# Nanobody variants against a bacterial GIY-YIG nuclease family protein

The target was a bacterial GIY-YIG nuclease family protein.

Target sequence: MDSFFIYIIQSQTTGRFYIGQTNNVYQRVVRHNQGGCTATRNKGPWILCAVRAFNSRAEAMAEERALKAKKSSHFLRWYIQQFPPPASLFP

Starting nanobody, numbered sequentially along the chain: EVQLVESGGGLVQPGGSLTLSCAASGFTFRFYYMAWYRQAPGKKRELVAYILGDGITIYMKSVKGRFTISRDNAKNSVYLQMNSLRAEDTAVYYCAAIRFAINPSYWGQGTLVTVSS

Predicted structure:
């Protein structure tokens, strides 16, 4: 059964956060770092900060939209502490 | 030449504390996030904690509240303060440097931490 995820990545050169939704966090983070996404291109390296699982794509997309609407790095820094990435994503 | 050199491992009683250090050289330290991994006997190596270039810290659930990762960019060093140690924290601890995505680019040789009565 596939899960639906939101994830947060941070640029190590600019300090900016990017919030996305995906069913495969690993592949998406790799794509960001390879320049495969316009919004994050040339701002790498991008480092995974948070992952949160949802039971449905609609719920994940709703949370993604809510986080983007906050437009607050202070809130995102708090959010990151609540939802660390699962250890299984790391080698 | 890149080097990551861990130190500070040793034997400690349950409930005790240790501080691990990792000295880095040969790369632009501030552009890498730094991580501590550990490998217990007979188990896969696992991430413990990592710290981004600007100081954001991320902890795996098994150590959150007990371990503190920190970095000193001026000294090219990363630290792991380990408190309230338990037998299951016994492992070789590795410093790692990651530039892209998730996979470490560089690894240290490790320092042994043994938590035993």
């Amino acid at each position: 059964m596939d899960s639906f995820f939101i994830y947060i990545i941070q640029s190590q050169t600019t300090g900016r956060f990017y919030i996305g939704q995906t069913n495969n966090v690993y592949q998406r983070v790799v794509r960001h770092n390879q320049g495969g996404c316009t919004a994050t291109r040339n701002k790498g390296p991008w480092i995974l900060c948070a992952v949160r699982a949802f039971n449905s794509r609609a719920e994940a997309m709703a949370e993604e939209r809510a986080l983007k609407a906050k437009k607050s790095s202070h809130f995102l820094r708090w959010y990151i502490q609540q939802f660390p990435p699962p250890a299984s994503l790391f080698p | 030449e890149v080097q990551l050199v861990e130190s500070g491992g040793g034997l400690v009683q349950p409930g005790g504390s240790l501080t691990l250090s990792c000295a880095a050289s040969g790369f632009t330290f501030r552009f890498y996030y730094m991580a501590w991994y550990r490998q217990a006997p007979g188990k896969k190596r696992e991430l413990v904690a990592y710290i981004l270039g600007d100081g954001i810290t991320i902890y795996m659930k098994s150590v959150k509240g007990r371990f503190t990762i920190s970095r000193d960019n001026a000294k090219n060093s990363v630290y792991l303060q380990m408190n309230s140690l338990r037998a299951e924290d016994t492992a070789v601890y590795y410093c790692a440097a990651i530039r892209f995505a998730i996979n470490p680019s560089y690894w240290g040789q490790g320092t042994l931490v043994t938590v035993s009565s």

All structures and changes in binding described here are computed predictions, not measurements.

## Y59F

Y59F, in CDR2, greatly underperformed the starting nanobody, the initial reference, in silico. Binder Tyr59 had only grazed target Pro84, yet without its hydroxyl the design could not be placed reliably on the target. So marginal a contact did not explain the loss.

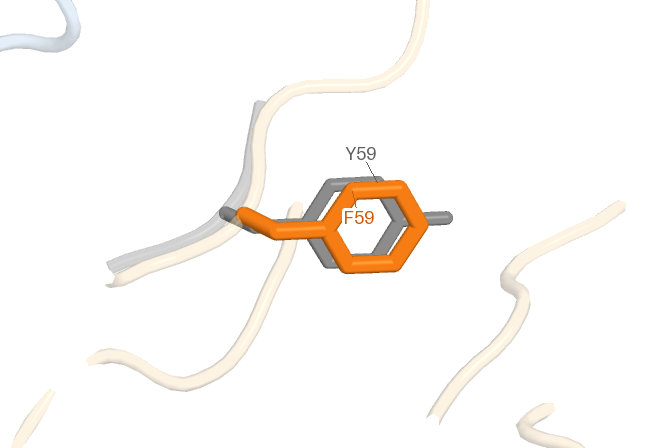
Y59F, with the old side chain gray and the new one orange; target residues, blue in close-ups, are too distant to be drawn here. Here and below, any dashes link polar atoms that lie close in one sampled model; only those that persist from model to model count as bonds in the text.

## F31D+Y33L

The CDR1 pair F31D+Y33L was far inferior to the reference by the score. Binder Phe31 had brushed target Gln12 and Pro45, while Tyr33 had rested on Ile47 in a target strand. No dependable complex was predicted. Leucine may have covered Ile47 less well than a broad ring, but the substitutions were not separated.

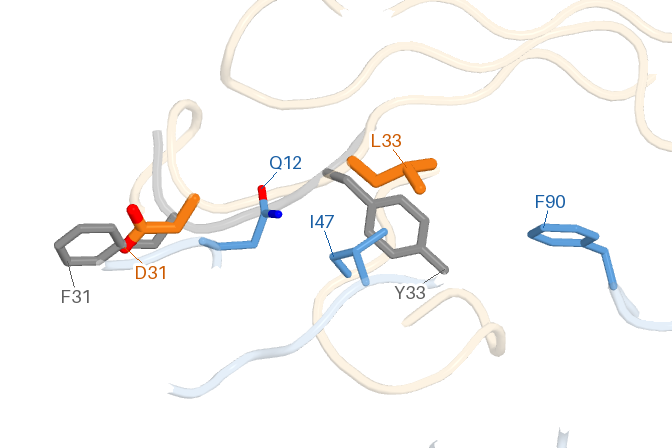
F31D+Y33L, with target Gln12, Ile47 and Phe90.

## L52H

In silico, L52H underperformed the reference by a wide margin. Leu52, in CDR2, had lain against target Gln10, Gln12 and Ile47, whereas histidine left the binding mode uncertain. Its flat, polar ring was probably a poor replacement for an aliphatic side chain beside Ile47.

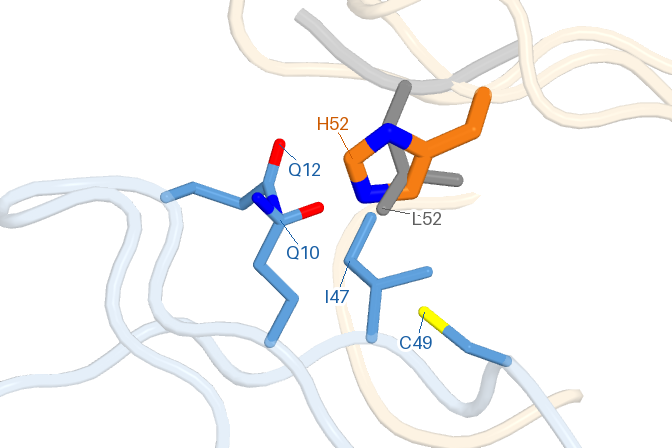
L52H, with target Gln10, Gln12, Ile47 and Cys49.

## L52I

L52I was also far inferior by the score. Isoleucine preserved the size and hydrophobicity of binder Leu52, but no reliable model emerged to show it meeting target Gln10, Gln12 and Ile47. This suggested that shape mattered, since isoleucine branches closer to the backbone.

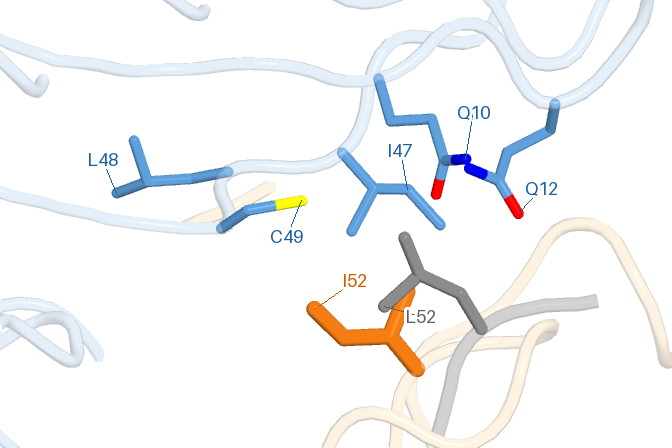
L52I, with target Gln10, Gln12, Ile47, Leu48 and Cys49.

## L52G

The L52G design greatly underperformed the reference in silico. Glycine removed the side chain that had met target Gln10, Gln12 and Ile47, and the nanobody's placement became doubtful. Lost packing was a likely cause, perhaps compounded by a more flexible CDR2.

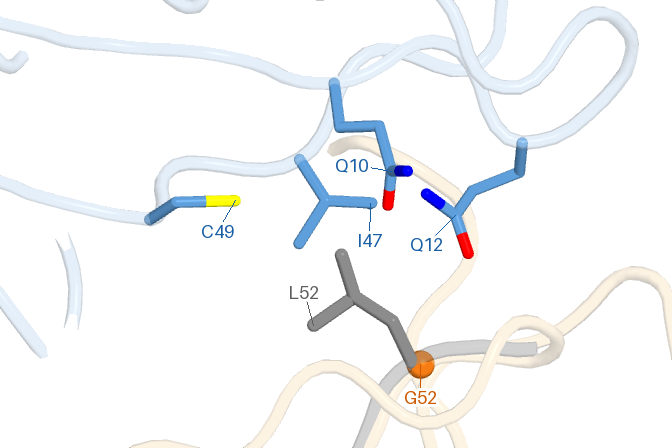
L52G laid onto the reference pose, with target Gln10, Gln12, Ile47 and Cys49.

## I58T+N103M

By the score, I58T+N103M was far inferior to the reference. Ile58 in CDR2 had packed against target Cys49 and Pro84, and Asn103 in CDR3 had hydrogen-bonded to target Tyr26. The variant gave no trustworthy complex. Threonine offered less nonpolar surface and methionine lacked the amide, so either could have contributed.

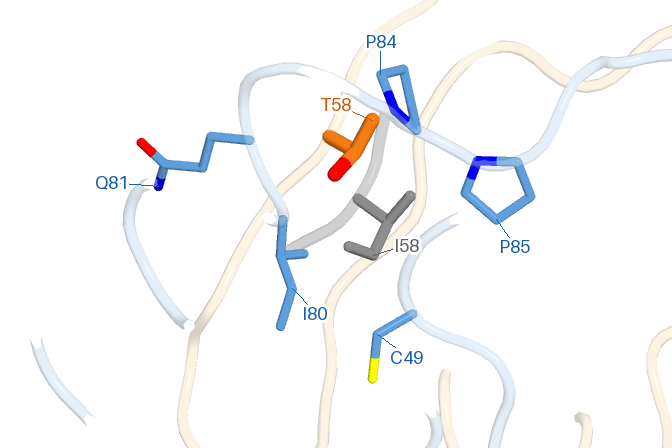
I58T from I58T+N103M, with target Cys49, Ile80, Gln81, Pro84 and Pro85.

## Y50D+D54R

Y50D+D54R, both in CDR2, heavily underperformed the reference in silico. Binder Tyr50 had hydrogen-bonded to the target's Leu48 backbone and leaned on its Phe90. Binder Asp54 had formed a hydrogen bond with target Gln10 and a salt bridge with Arg77. The new arrangement could not be predicted reliably. A carboxylate beside a nonpolar ring and an arginine facing another arginine were both plausible liabilities.

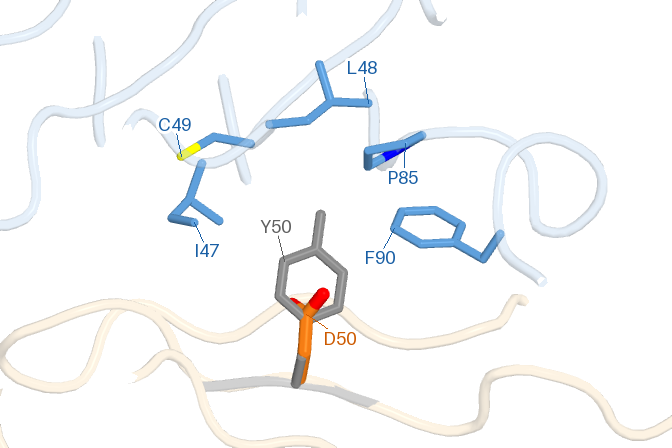
Y50D from Y50D+D54R, laid onto the reference pose, with target Ile47, Leu48, Cys49, Pro85 and Phe90.

## F100G

F100G, in CDR3, outperformed the reference in silico and replaced it. Binder Phe100 had pressed against Asn33 in a target helix and Pro45 in a target loop. Gly100 only skimmed these residues, along with target Trp46 and Ile47. Reduced packing did not itself explain the gain. The ring may have held CDR3 away from the surface, or glycine may have allowed a more suitable backbone conformation.

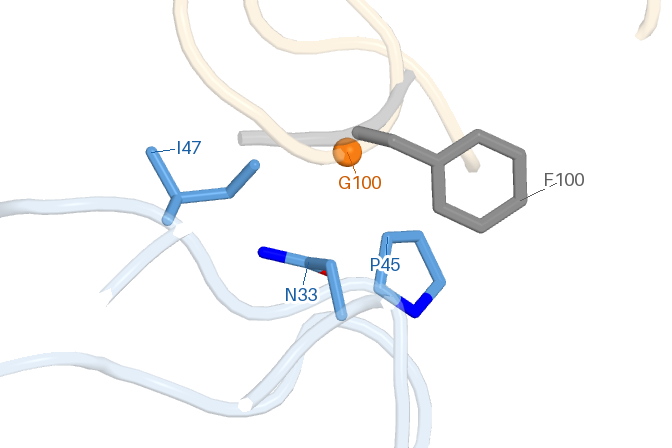
F100G, with target Asn33, Pro45 and Ile47.

## A101G

Added to F100G, A101G was superior by the score and was carried forward. Binder Ala101 had contacted target Val30, whereas Gly101 formed a backbone-to-backbone hydrogen bond with target Trp46. Elsewhere, framework Tyr37 gained packing against target Pro91, and binder Ile102 against target Val29. Removing the methyl group probably let CDR3 approach the target strand closely enough for the main chains to pair.

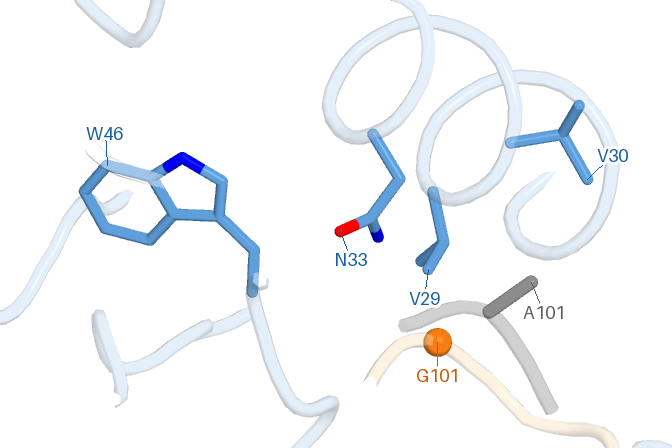
A101G, with target Val29, Val30, Asn33 and Trp46.

## F31D+I102L

F31D+I102L outperformed the F100G+A101G reference in silico. In CDR1, the glancing contact of Phe31 with target Gln12 gave way to a hydrogen bond from the Asp31 backbone. In CDR3, Leu102 kept the packing of Ile102 against target Tyr26 and Phe90 but exchanged Val29 for Leu48. Binder Tyr37 lost its contact with target Pro91.

Neither substitution could be credited alone, although Asp31, seen earlier alongside Y33L, was evidently acceptable in this setting. The reference became F31D+F100G+A101G+I102L.

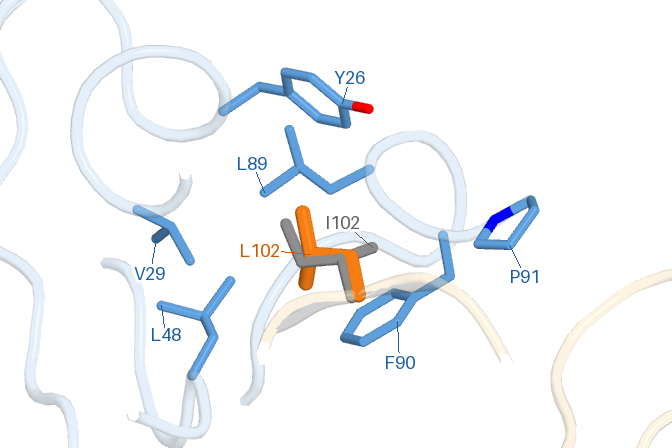
I102L from F31D+I102L, with target Tyr26, Val29, Leu48, Leu89, Phe90 and Pro91.

## I58T

On its own, I58T was far inferior to the new reference by the score. Binder Ile58 by then lay against target Cys49, Ile80 and Pro84, of which Thr58 retained only Pro84. Binder Leu102 gained target Leu89, and binder Asn103 hydrogen-bonded to target Tyr26 and packed against Pro91, but these additions did not compensate. A smaller, polar side chain apparently left the nonpolar patch underfilled.

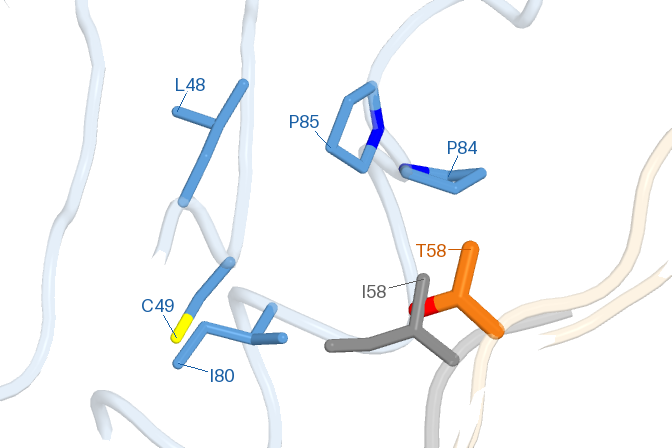
I58T, with target Leu48, Cys49, Ile80, Pro84 and Pro85.

## Y50G

Y50G underperformed the reference severely in silico. It deleted both the hydroxyl that could bond to the backbone of target Leu48 and the ring that met target Phe90, and no credible complex remained. As a single substitution, it pointed to a large contribution from the binder's Tyr50 side chain without distinguishing these roles.

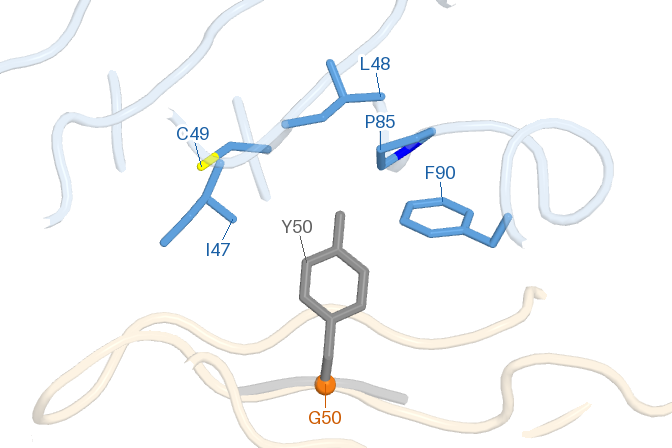
Y50G laid onto the reference pose, with target Ile47, Leu48, Cys49, Pro85 and Phe90.

## I58L

The I58L design was far inferior by the score. Binder Leu58 kept target Cys49 and Ile80 but lost Pro84. New packing of binder Tyr37 against target Phe90, and of binder Ile56 against target Ile80, did not offset the change. Together with I58T, this suggested that neither hydrophobicity nor branching near the backbone sufficed alone. Isoleucine combined them and spanned the whole patch.

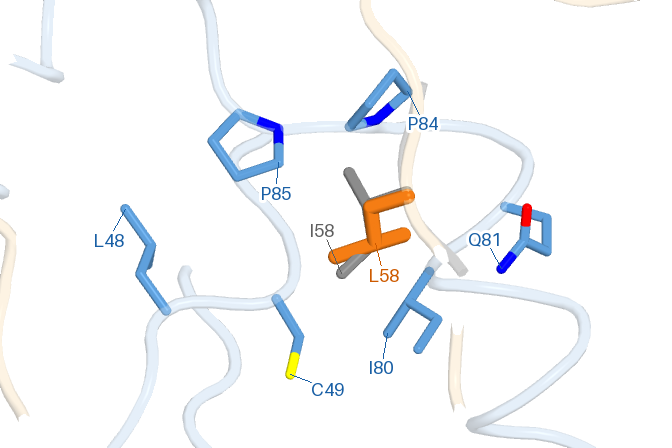
I58L, with target Leu48, Cys49, Ile80, Gln81, Pro84 and Pro85.

## N103Y

N103Y, in CDR3, was about level with the reference by the score and was not retained. In this reference, binder Asn103 made only faint contact with target Tyr26 and Pro91. Tyr103 packed against both and hydrogen-bonded to Tyr26. The added contacts brought no clear predicted benefit, possibly because the costs of ordering and desolvating the larger side chain cancelled them.

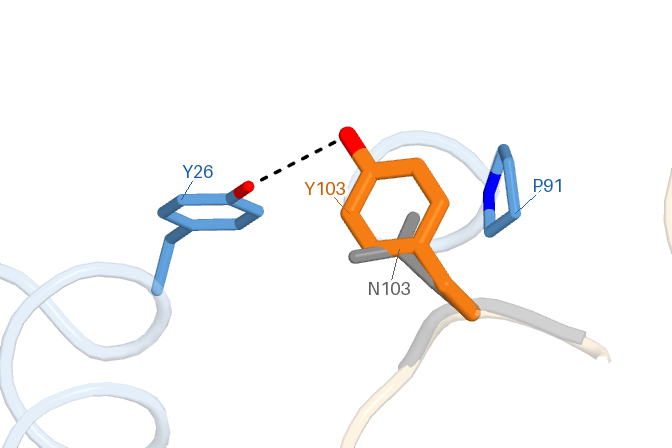
N103Y, with target Tyr26 and Pro91.

## L102W

L102W underperformed the reference in silico. Like Leu102, binder Trp102 contacted target Tyr26, Leu48 and Phe90, and it added Val29, Leu89 and a hydrogen bond to the Tyr26 backbone. However, binder Ile58 lost target Ile80, and binder Pro104 lost target Pro91. The bulky indole may have shifted the nanobody, gaining local contact at the expense of the wider fit.

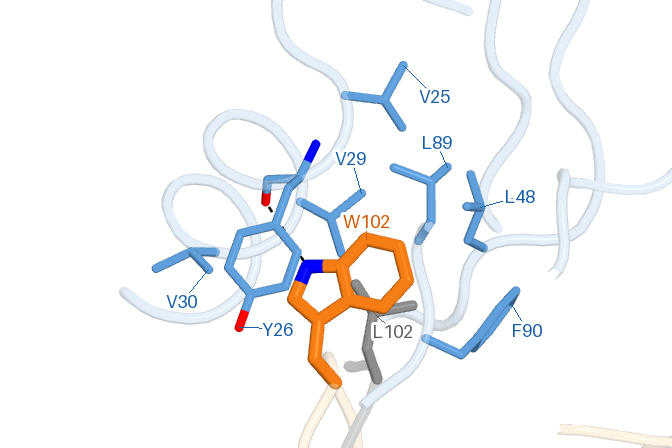
L102W, with target Val25, Tyr26, Val29, Val30, Leu48, Leu89 and Phe90.

## Y33F+I58R

By the score, Y33F+I58R was far inferior to the reference. Binder Tyr33, which had covered target Ile47, lost its hydroxyl, and a long, charged side chain replaced binder Ile58 beside target Cys49, Ile80 and Pro84. The modelled complex was too uncertain to interpret. Earlier results at position 58 made arginine a plausible cause, but Y33F was not tested alone.

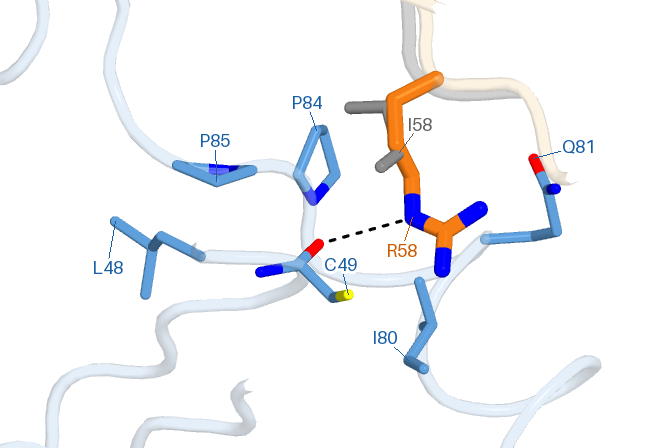
I58R from Y33F+I58R, with target Leu48, Cys49, Ile80, Gln81, Pro84 and Pro85.

## L52K

L52K greatly underperformed in silico. In the reference, binder Leu52 sat against target Gln10 and Ile47; with lysine, no convincing placement was found. Partly burying a charge may have been costly, though the histidine, isoleucine and glycine designs suggested a more general need for leucine's shape.

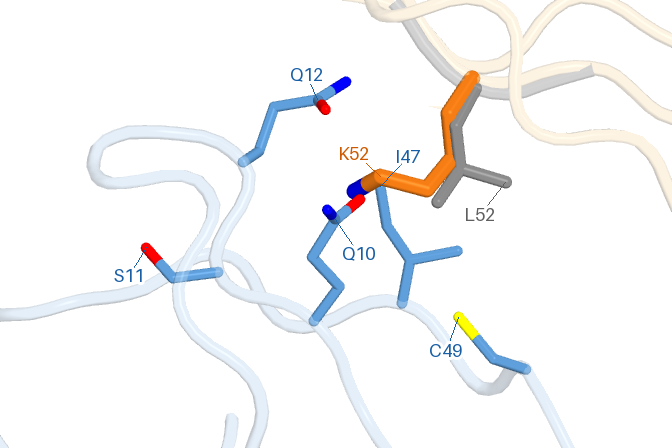
L52K laid onto the reference pose, with target Gln10, Ser11, Gln12, Ile47 and Cys49.

## D54N+G101E

The D54N+G101E design was far inferior to the reference by the score. Neutral Asn54 could not reproduce the binder's salt bridge to target Arg77, even if it might still bond to Gln10. Glu101 added bulk and charge where the binder backbone had paired with target Trp46. Without a reliable structure or separate designs, the loss could not be apportioned.

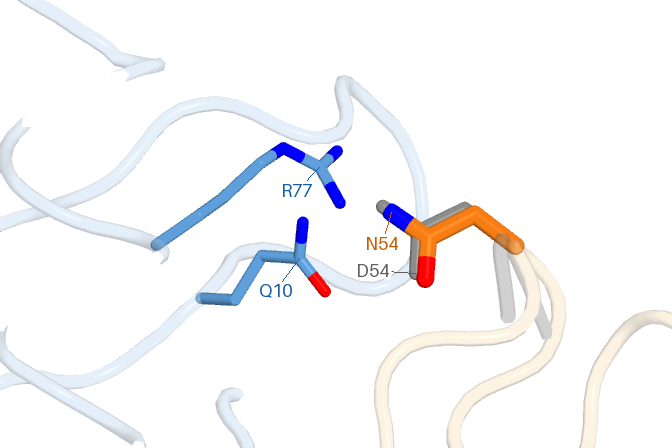
D54N from D54N+G101E, laid onto the reference pose, with target Gln10 and Arg77.

## Y50H+P104L

In silico, Y50H+P104L underperformed the reference by a large margin. Binder Tyr50 had engaged the target's Leu48 backbone and Phe90, while Pro104 in CDR3 had rested on target Pro91. The variant's orientation was left unresolved. Histidine may have been too short to keep the hydrogen bond, and replacing proline may have loosened CDR3, but neither effect was isolated.

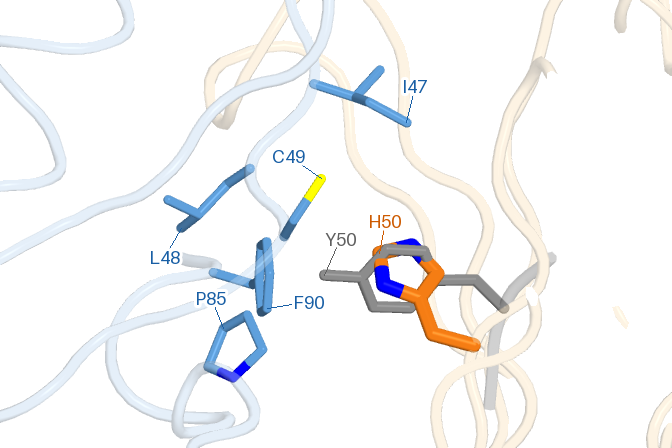
Y50H from Y50H+P104L, with target Ile47, Leu48, Cys49, Pro85 and Phe90.

## F31D+F100G+A101G+I102L

The best design overall carried F31D+F100G+A101G+I102L. It far outperformed the starting nanobody in silico, and its interface was predicted with confidence.

Final sequence: EVQLVESGGGLVQPGGSLTLSCAASGFTFRDYYMAWYRQAPGKKRELVAYILGDGITIYMKSVKGRFTISRDNAKNSVYLQMNSLRAEDTAVYYCAAIRGGLNPSYWGQGTLVTVSS

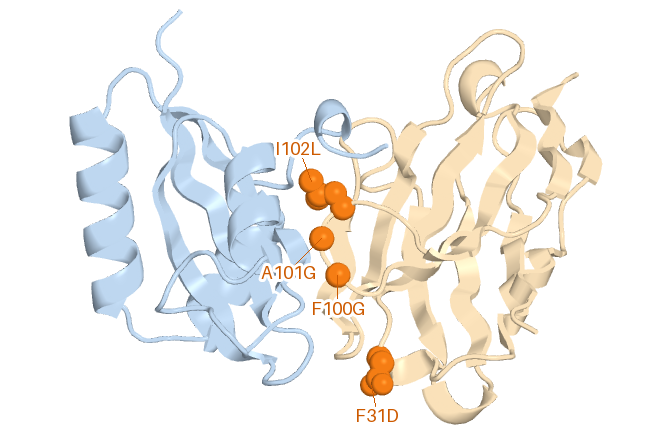
The whole final complex, with the target pale blue, the binder pale orange and side chains differing from the start as orange spheres.

The predictions favored a closely fitted CDR2, with Tyr50 meeting the target's Leu48 backbone and Phe90, Leu52 against target Gln10 and Ile47, and Ile58 across target Cys49, Ile80 and Pro84. They also favored keeping binder Tyr59, for reasons its contacts did not reveal. Support for acidic Asp54 opposite target Arg77, aromatic Tyr33 on target Ile47 and Pro104 on target Pro91 was less direct, coming only from paired substitutions.

In CDR3, the predictions favored glycine at positions 100 and 101, apparently letting the backbone reach target Trp46, followed by a medium-sized aliphatic residue against target Tyr26, Leu48 and Phe90. Binder Leu102 and Asp31 were favored jointly, and position 103 accepted asparagine or tyrosine. The models argued against polar or charged replacements at binder positions 52 and 58, swapping leucine and isoleucine there, removing the Tyr50 ring, and adding bulk at positions 100 to 102, even where it created more contact.